Client: The target is immunity protein 50 of a polymorphic toxin system from Sphingobacterium.

Target sequence: MVYLGKDDELLDILVNQAYLSNAVIYRINVCLIDDVLCVEVNFKIQGSKVKEMKIVFQVVKEYGFNYNSMSFFYNIEMFKLLKCDGFYYISFDPYEDDFERSTMDNDIILFEHFEAYST

Starting nanobody: EVQLVESGGGVVQPGGSLRLSCAASGFTISSYSMSWVRQAPGKGPEWVSSIWSTNGTTLYADSVKGRFTISRDNSKNTLYLQMNSLRPEDTALYYCARDKNPLWINDFDYSSQGTLVTVSS

The two are predicted to dock like this:
């Protein structure tokens, strides 16, 4: 497993090139590590030097995932990743392509730290 | 003006070694993710290896993993590729490139002209 980056450096890597827009989520794990709520998400990324990536979201304040067999949740077409007031926010299914959180965003995580690994 | 100038290509026997160099000018090499790419005759470009600016993470194509080593010398503003245990299928034009996106294969804003590596008896 190869470390790829964390926090602001990872935000910069992911946001500048719409990097996750060609990714497929294949695993979501919600767990407590030393009483800290974490969400781990695993991606396959077509055309990437990193075939598979894991992002560990730490000190999770909110998360919400939903799936319907009539939807394509596991294929990311667009994502929104923001830094707000000491937190980060990500949506894997944002309502609009903008720079603010929307109550209409789906598949969301609000968290304090994150780091990524090649798997 | 951004320039990448590579050197170190040549003819070598199977099992041999070569070290490629890529001298950068017009930018600081440590501020960008850098890649080596090769193109065999009649084939499309094949990504070989990268080194990331953010933490120096190195990545390798499966075909070269364990045999090739990417590195950089920031004081000389130079990227290197150490190629060991060379095989005939490593024969290609090798060039270095500055990545636009550090994770996408073949997404560069600048590349060198290339140096030929030939592995044959």
């Amino acid at each position: 497993m190869v470390y790829l980056g964390k926090d602001d450096e990872l935000l910069d890597i992911l946001v500048n090139q719409a990097y996750l827009s060609n990714a497929v989520i294949y695993r979501i794990n919600v767990c407590l590590i030393d009483d800290v709520l974490c969400v781990e998400v695993n991606f396959k990324i077509q055309g990437s030097k990193v075939k598979e990536m894991k992002i560990v979201f730490q000190v999770v304040k909110e998360y919400g995932f939903n799936y319907n067999s009539m939807s394509f949740f596991y294929n990311i077409e667009m994502f929104k990743l923001l830094k707000c007031d000491g937190f980060y926010y990500i949506s894997f299914d944002p309502y609009e392509d903008d720079f603010e959180r929307s109550t209409m965003d789906n598949d969301i995580i609000l968290f304090e730290h994150f780091e990524a690994y090649s798997t | 003006e951004v320039q990448l100038v590579e050197s170190g290509g040549g003819v070598v026997q199977p099992g041999g070694s070569l070290r490629l160099s890529c001298a950068a000018s017009g930018f600081t090499i440590s501020s960008y993710s850098m890649s080596w790419v090769r193109q065999a005759p009649g084939k499309g470009p094949e990504w070989v290896s990268s080194i990331w600016s953010t933490n120096g993470t190195t990545l390798y194509a499966d075909s070269v993993k364990g045999r090739f080593t990417i590195s950089r010398d920031n004081s000389k503003n130079t990227l290197y590729l150490q190629m060991n245990s060379l095989r005939p299928e490593d024969t290609a034009l090798y060039y270095c490139a500055r990545d636009k996106n550090p994770l996408w294969i073949n997404d560069f804003d600048y590349s060198s002209q290339g140096t030929l590596v030939t592995v044959s008896s």

Consultant: All structures and outcomes here are computed predictions, untested by experiment.

Client: Numbering each chain sequentially, the first candidate makes S50F and T54V in the binder. S50 hydrogen-bonds to target K49, and T54 rests against target E9 and I13. What happens?

Consultant: Predicted affinity is about the same, so the starting design remains the current lead. F50 lies against K49 without the hydrogen bond, binder S35 also loses its bond to K49, and V54 touches only E9. Those bonds appear dispensable, unless the new packing compensates.

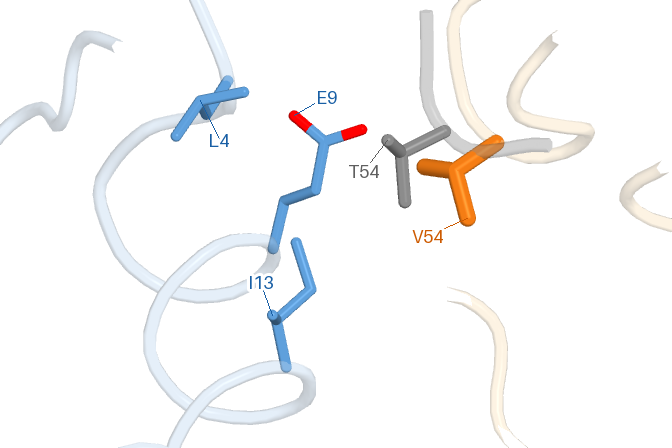
T54V beside target L4, E9 and I13, with the old side chain gray, the new one orange and target residues blue. Dashes in these pictures mark polar contacts in a single prediction; the description keeps to bonds found in a majority of the models.

Client: What about W52F, N55W, D99Q and N101L? On the target, W52 contacts L4 and I13, N55 bonds to the L4 backbone, D99 forms a salt bridge with K49, and N101 grazes Q17, Y19 and K49.

Consultant: This candidate underperforms in silico, with no reliable placement on the target. Losing the charge opposite K49 is a plausible cause, but the four substitutions cannot be separated.

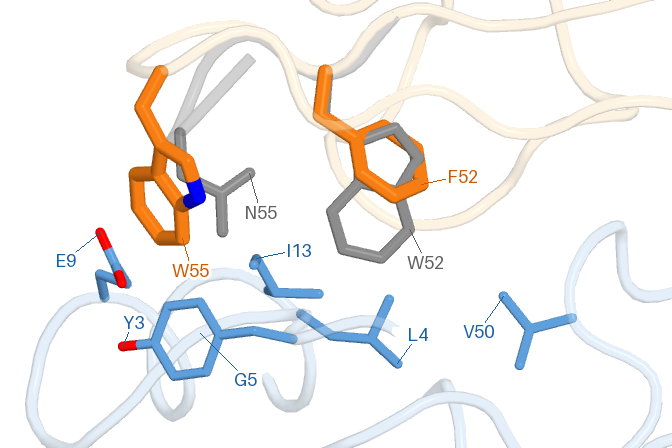
N55W and W52F overlaid on the current lead's pose, near target Y3, L4, E9 and I13.

Client: And I105E? I105 lies along target G47, S48 and K49, sharing a backbone hydrogen bond with G47.

Consultant: It is predicted to be tolerated, without a gain, and is not kept. E105 preserves the backbone bond and forms a salt bridge with target K51, but loses packing against G47 and S48. These effects may cancel.

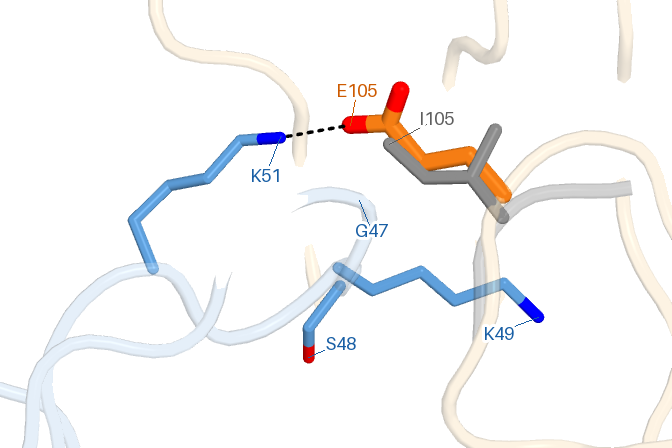
I105E with target G47, S48, K49 and K51.

Client: What do S50E and N55Y do? S50 touches and hydrogen-bonds to target K49, and N55 bonds to the backbone of target L4.

Consultant: Predicted affinity is lower, and the binder has no clear position on the target. An acid might be expected to suit K49, but binder D99 already pairs with it, and a second negative charge nearby could be costly. Tyrosine may also be too large to keep N55's bond.

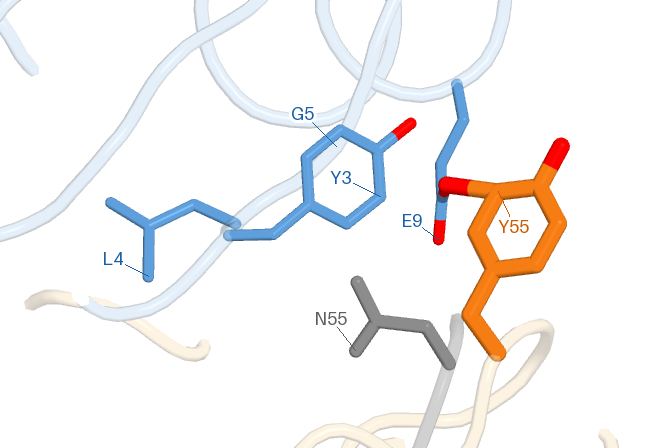
N55Y beside target Y3, L4, G5 and E9.

Client: Suppose I105E comes with N101H. I105 lies along target G47 to K49, while N101 only skims target Q17, Y19 and K49.

Consultant: The pair outperforms the starting design in silico and becomes the current lead. H101 hydrogen-bonds to the backbone of target I13 and N16 and nestles against both, plus Q17 and Y19. E105 again reaches K51. Since I105E alone changes little, the histidine probably makes the difference, its ring offering both polar atoms and a packing surface.

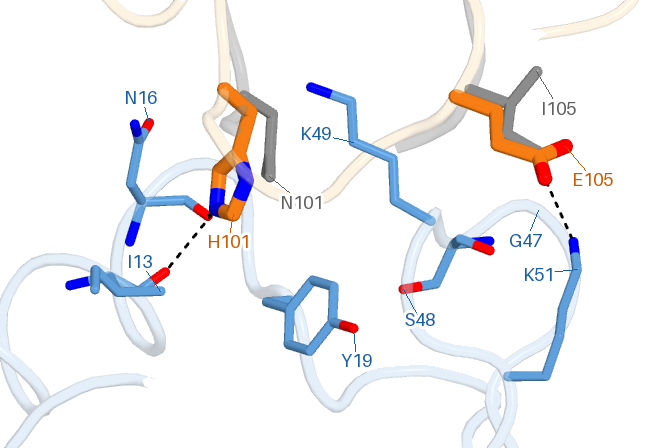
I105E and N101H among target I13, N16, Y19, G47, K49 and K51.

Client: How do T57I and L103D fare? T57 brushes target V2 and Y3. L103 sits against target I13, Y19 and V50, with its backbone bonded to S48 and K49.

Consultant: Predicted affinity is far lower, and no dependable complex emerges. A carboxylate would be costly to bury in the leucine's hydrophobic site, although T57I may contribute.

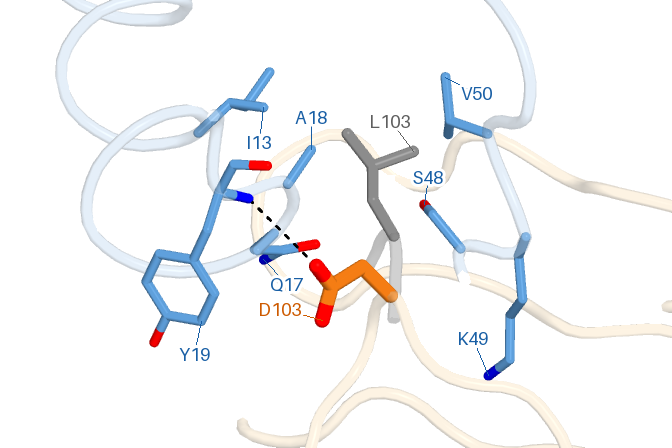
L103D with target I13, Y19, S48, K49 and V50.

Client: What does W52F do alone? W52 touches target L4 and I13.

Consultant: It is predicted to be advantageous and joins the current lead. F52 keeps the L4 contact and loses I13. The smaller ring may fit more comfortably, but the contacts do not explain the gain.

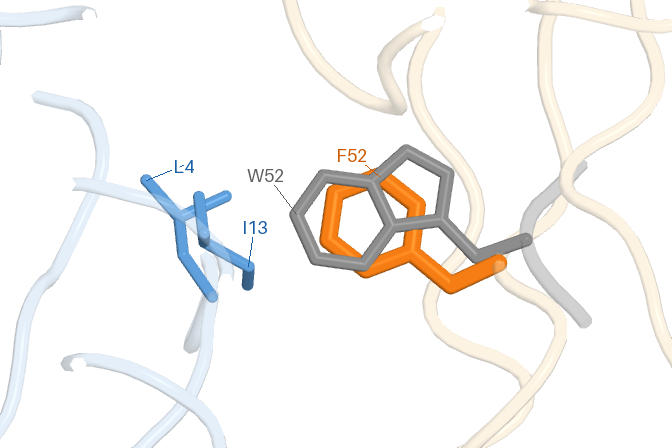
W52F beside target L4 and I13.

Client: Next are L103K and E105T. L103 contacts target I13 and Y19, while E105 follows target G47 to K49 and pairs with K51.

Consultant: The modelled interaction gets much weaker, leaving the binder's position uncertain. Lysine brings charge to a hydrophobic site and threonine cannot make the salt bridge, so either could be responsible.

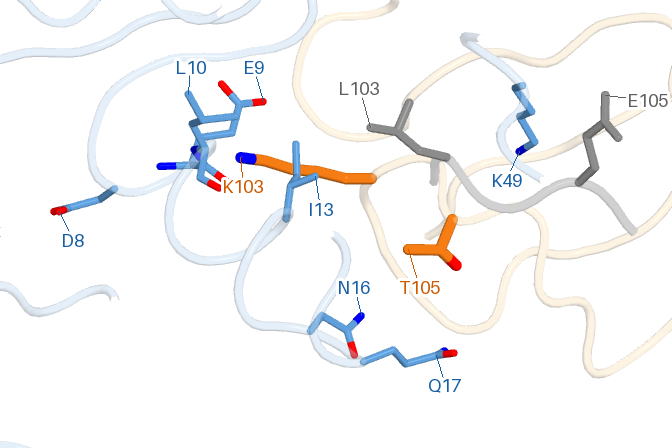
L103K and E105T overlaid on the current lead's pose, with target E9, I13, N16, Q17 and K49.

Client: And S50Y with N55F? S50 hydrogen-bonds to target K49, and N55 has only glancing contact with target Y3, L4, G5 and E9.

Consultant: That is a far poorer predicted binder, with no trustworthy binding geometry. Two new rings may crowd the interface. However, phenylalanine at 50 is tolerated in the first candidate, so bulk there is not a sufficient explanation.

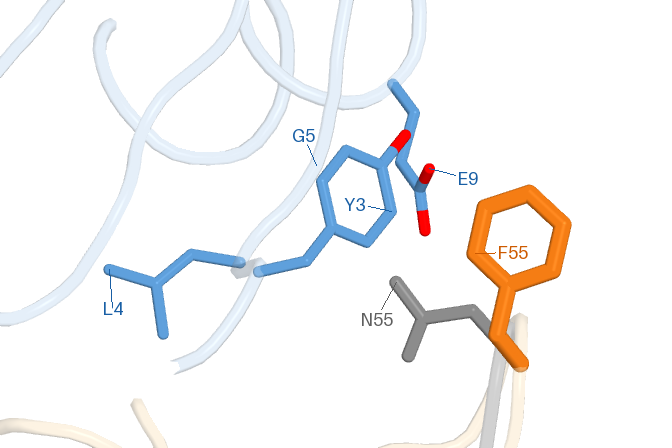
N55F overlaid on the current lead's pose, near target Y3, L4, G5 and E9.

Client: Consider S50N, S53G, T54I and T57V. S50, T54 and T57 hydrogen-bond to target K49, E9 and the Y3 backbone, respectively. S53 makes no lasting contact.

Consultant: Predicted affinity is higher, and all four enter the current lead. I54 rests on target E9, D12 and I13, and V57 on Y3 and L4. N50 touches K49 without a hydrogen bond, and G53 still has no stable contact. Binder F52 also reaches I13, and the binder's K100 backbone bonds to target Q17. Trading hydrogen bonds that water can satisfy for nonpolar packing may help, though no single substitution can take the credit.

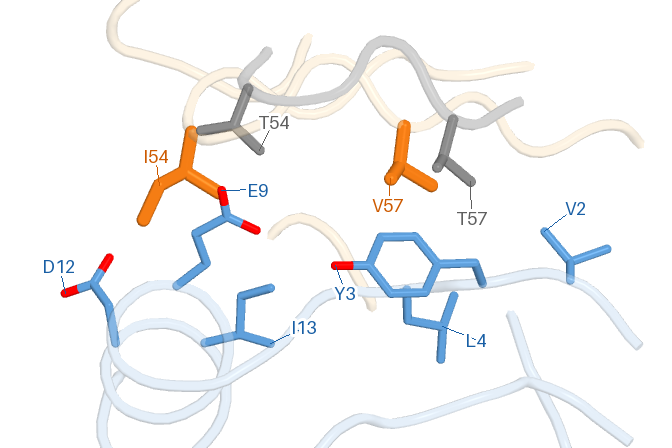
T54I and T57V with target Y3, L4, E9, D12 and I13.

Client: What of S35G, N50Y, D99Q and D107G? Target K49 is grazed by S35, touched by N50 and salt-bridged to D99. D107 hardly reaches target Q17.

Consultant: This set underperforms badly in silico, and its placement is unresolved. Removing the acid that pairs with K49 is again a suspect, and the glycines could also loosen the binder's structure.

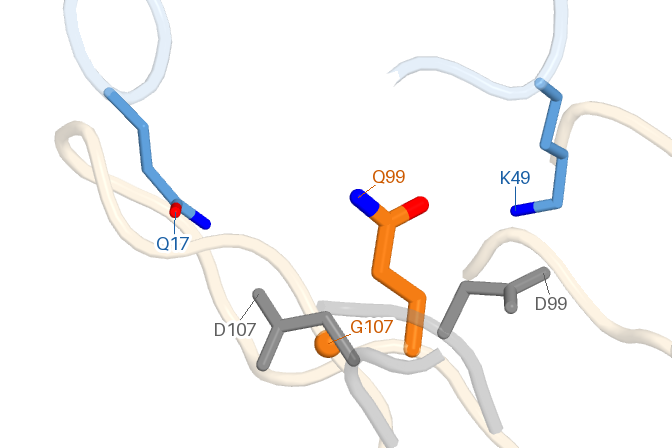
D99Q and D107G overlaid on the current lead's pose, with target Q17 and K49.

Client: Another candidate has F52P, T58N, L103Q and E105T. On the target, F52 meets L4 and I13, T58 skims V2, L103 covers I13, Y19 and V50, and E105 lines G47 to K49.

Consultant: The combination is predicted to be severely damaging and yields no credible complex. It replaces two hydrophobic contact residues, and proline may distort the strand around position 52.

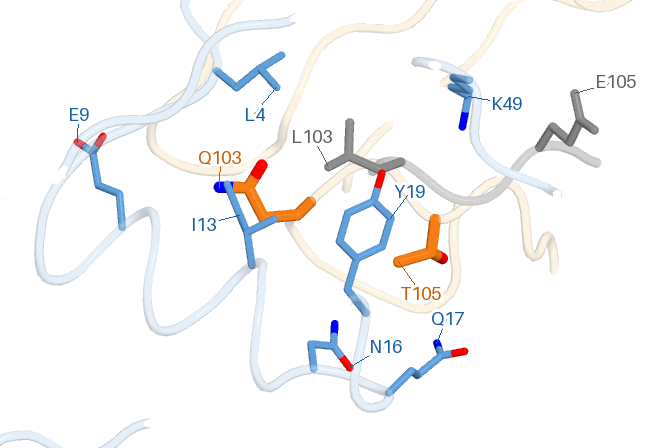
L103Q and E105T overlaid on the current lead's pose, near target L4, I13, Y19 and K49.

Client: How about P102V and E105I? P102 touches target I13 and bonds through its backbone to K49. E105 lies against target G47, S48 and K49.

Consultant: The modelled interaction gets weaker. V102 keeps the proline's contacts, and I105 keeps the G47 backbone bond but leaves S48. Elsewhere, binder I54 loses target I13, and binder K100 loses its bond to Q17. Since isoleucine and glutamate at 105 perform alike earlier, the loss of proline's rigidity is the likelier cause.

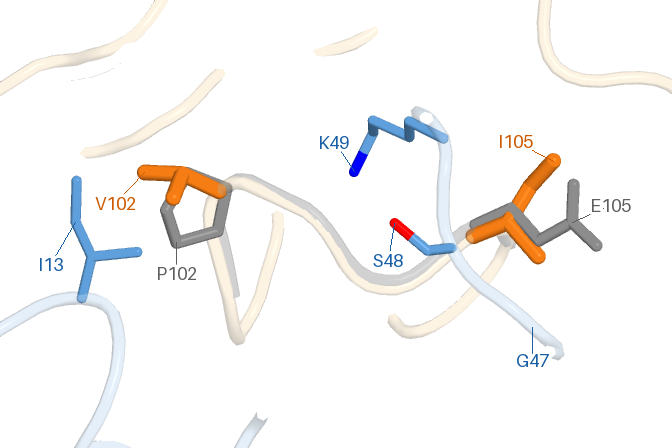
E105I and P102V with target I13, G47, S48 and K49.

Client: And L59R by itself? L59 sits against target V2 and V50.

Consultant: Predicted affinity is much lower, with no well-defined arrangement. The two valines seem to need a nonpolar partner, and arginine would also bring positive charge near target K49.

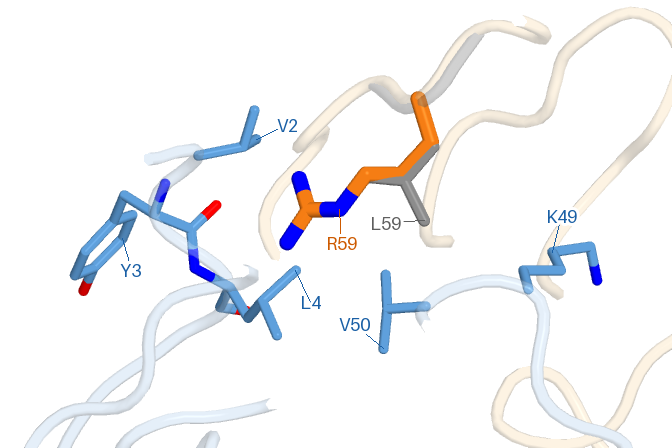
L59R overlaid on the current lead's pose, near target V2, L4, K49 and V50.

Client: What follows from N50S, I54T, V57T and H101N? On the target, N50 touches K49, I54 the helix from E9 to I13, and V57 Y3 and L4. H101 engages I13, N16, Q17 and Y19.

Consultant: Restoring these starting residues gives a far poorer predicted binder. S50 and T57 regain their hydrogen bonds, but T54 scarcely meets E9. N101 retains the bonds to the I13 and N16 backbone, yet packs only against N16. With hydrogen bonds so well preserved, lost packing is the probable explanation.

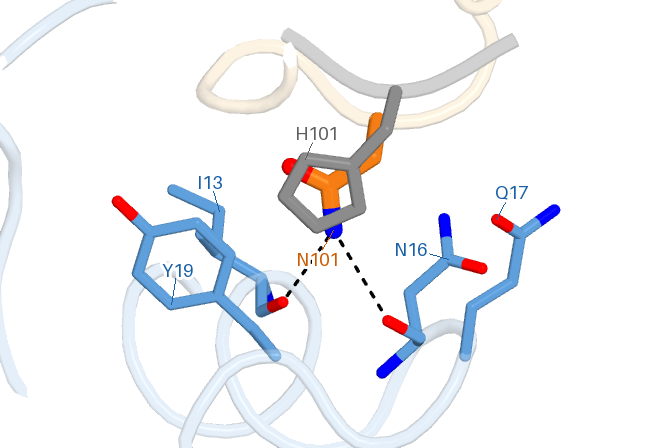
H101N beside target I13, N16, Q17 and Y19.

Client: Take N50F, F52Y, N55I and V57F. On the target, N50 contacts K49, F52 contacts L4 and I13, N55 hydrogen-bonds to E9 and the L4 backbone, and V57 meets Y3 and L4.

Consultant: The candidate underperforms by a wide margin in silico and cannot be placed with confidence. Several enlarged side chains may overfill the space along the target's first strand, and isoleucine cannot reproduce N55's side-chain hydrogen bonds.

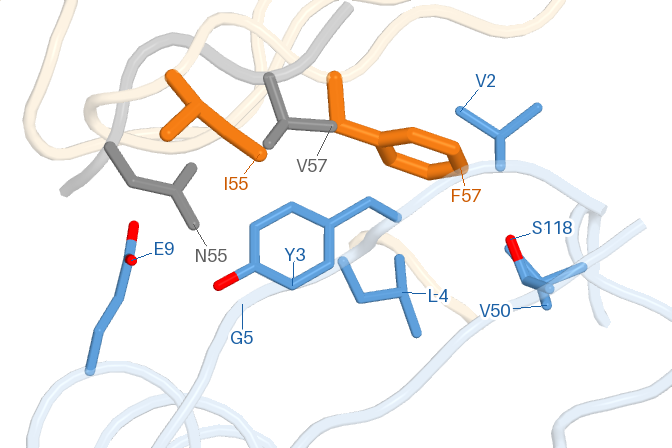
V57F and N55I with target V2, Y3, L4, G5 and E9.

Client: What about V57P, D99W, W104Q and E105H? V57 touches target Y3 and L4, and D99 pairs with K49. W104 lies against target Y19, I45, G47 and S48, with E105 along G47 to K49.

Consultant: The modelled interaction becomes far weaker, with no convincing pose. The salt bridge and a broad aromatic surface go together, while proline may disturb the backbone. Their individual costs are unknown.

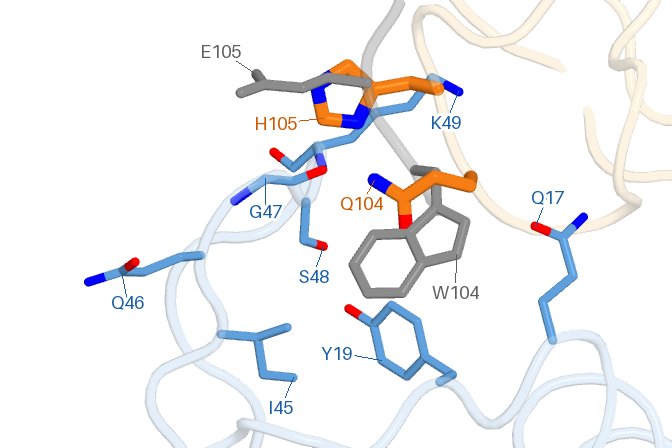
W104Q and E105H overlaid on the current lead's pose, with target Y19, I45, G47, S48 and K49.

Client: And L59H with D107S? L59 contacts target V2 and V50, while D107 only brushes target Q17.

Consultant: These are predicted to be very damaging, and the binding geometry is uncertain. As with L59R, a polar residue facing the valines is the likely problem, though D107S could contribute.

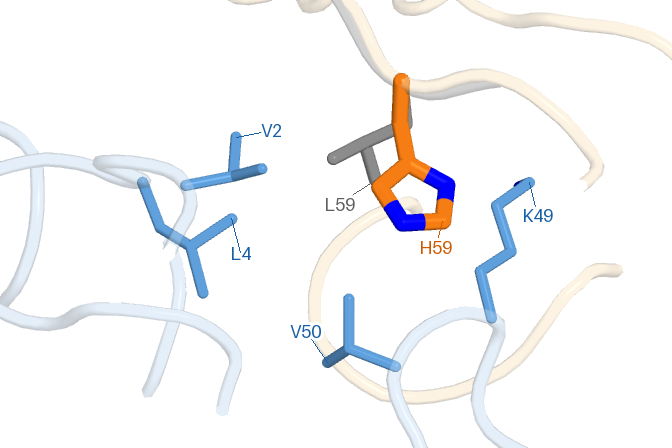
L59H overlaid on the current lead's pose, near target V2, L4, K49 and V50.

Client: Which design comes out best overall?

Consultant: The one carrying S50N, W52F, S53G, T54I, T57V, N101H and I105E. It is a far better predicted binder than the start, with a confidently modelled interface.

Its sequence: EVQLVESGGGVVQPGGSLRLSCAASGFTISSYSMSWVRQAPGKGPEWVSNIFGINGVTLYADSVKGRFTISRDNSKNTLYLQMNSLRPEDTALYYCARDKHPLWENDFDYSSQGTLVTVSS

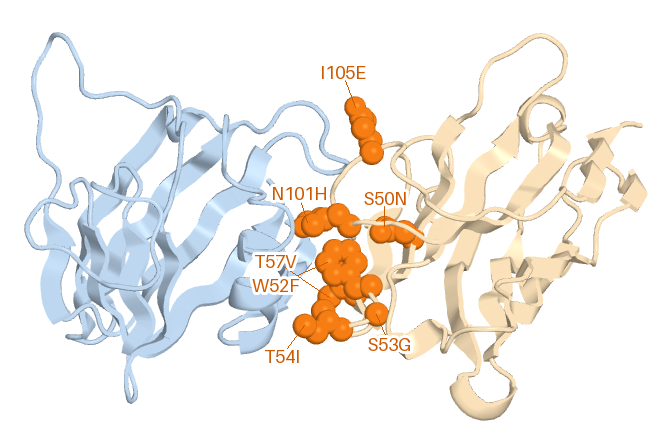
The whole final complex, with the target pale blue, the binder pale orange and side chains that differ from the start as orange spheres.

Client: So what does this target want from a binder?

Consultant: The predictions favor a CDR3, the binder's third antigen-binding loop, that bonds through its backbone to target G47 to K49 and covers the surface around I13 and Y19. That means an acid at 99 facing K49, histidine at 101, proline at 102, and hydrophobic L103 and W104. Position 105 accepts glutamate or isoleucine, probably because its bond to G47 uses the backbone.

Alongside that loop, they favor moderately sized nonpolar side chains: F52 over target L4 and I13, I54 on the helix, V57 against Y3 and L4, and L59 against V2 and V50. Binder N55 supplies polar contacts, while the hydrogen bond at 50 appears optional.

They disfavor charged or polar residues at 59 and 103, losing D99, and adding several bulky residues across 50 to 57. Most of these preferences are inferred from combined substitutions; those for phenylalanine over tryptophan at 52 and leucine over arginine at 59 have the most direct support.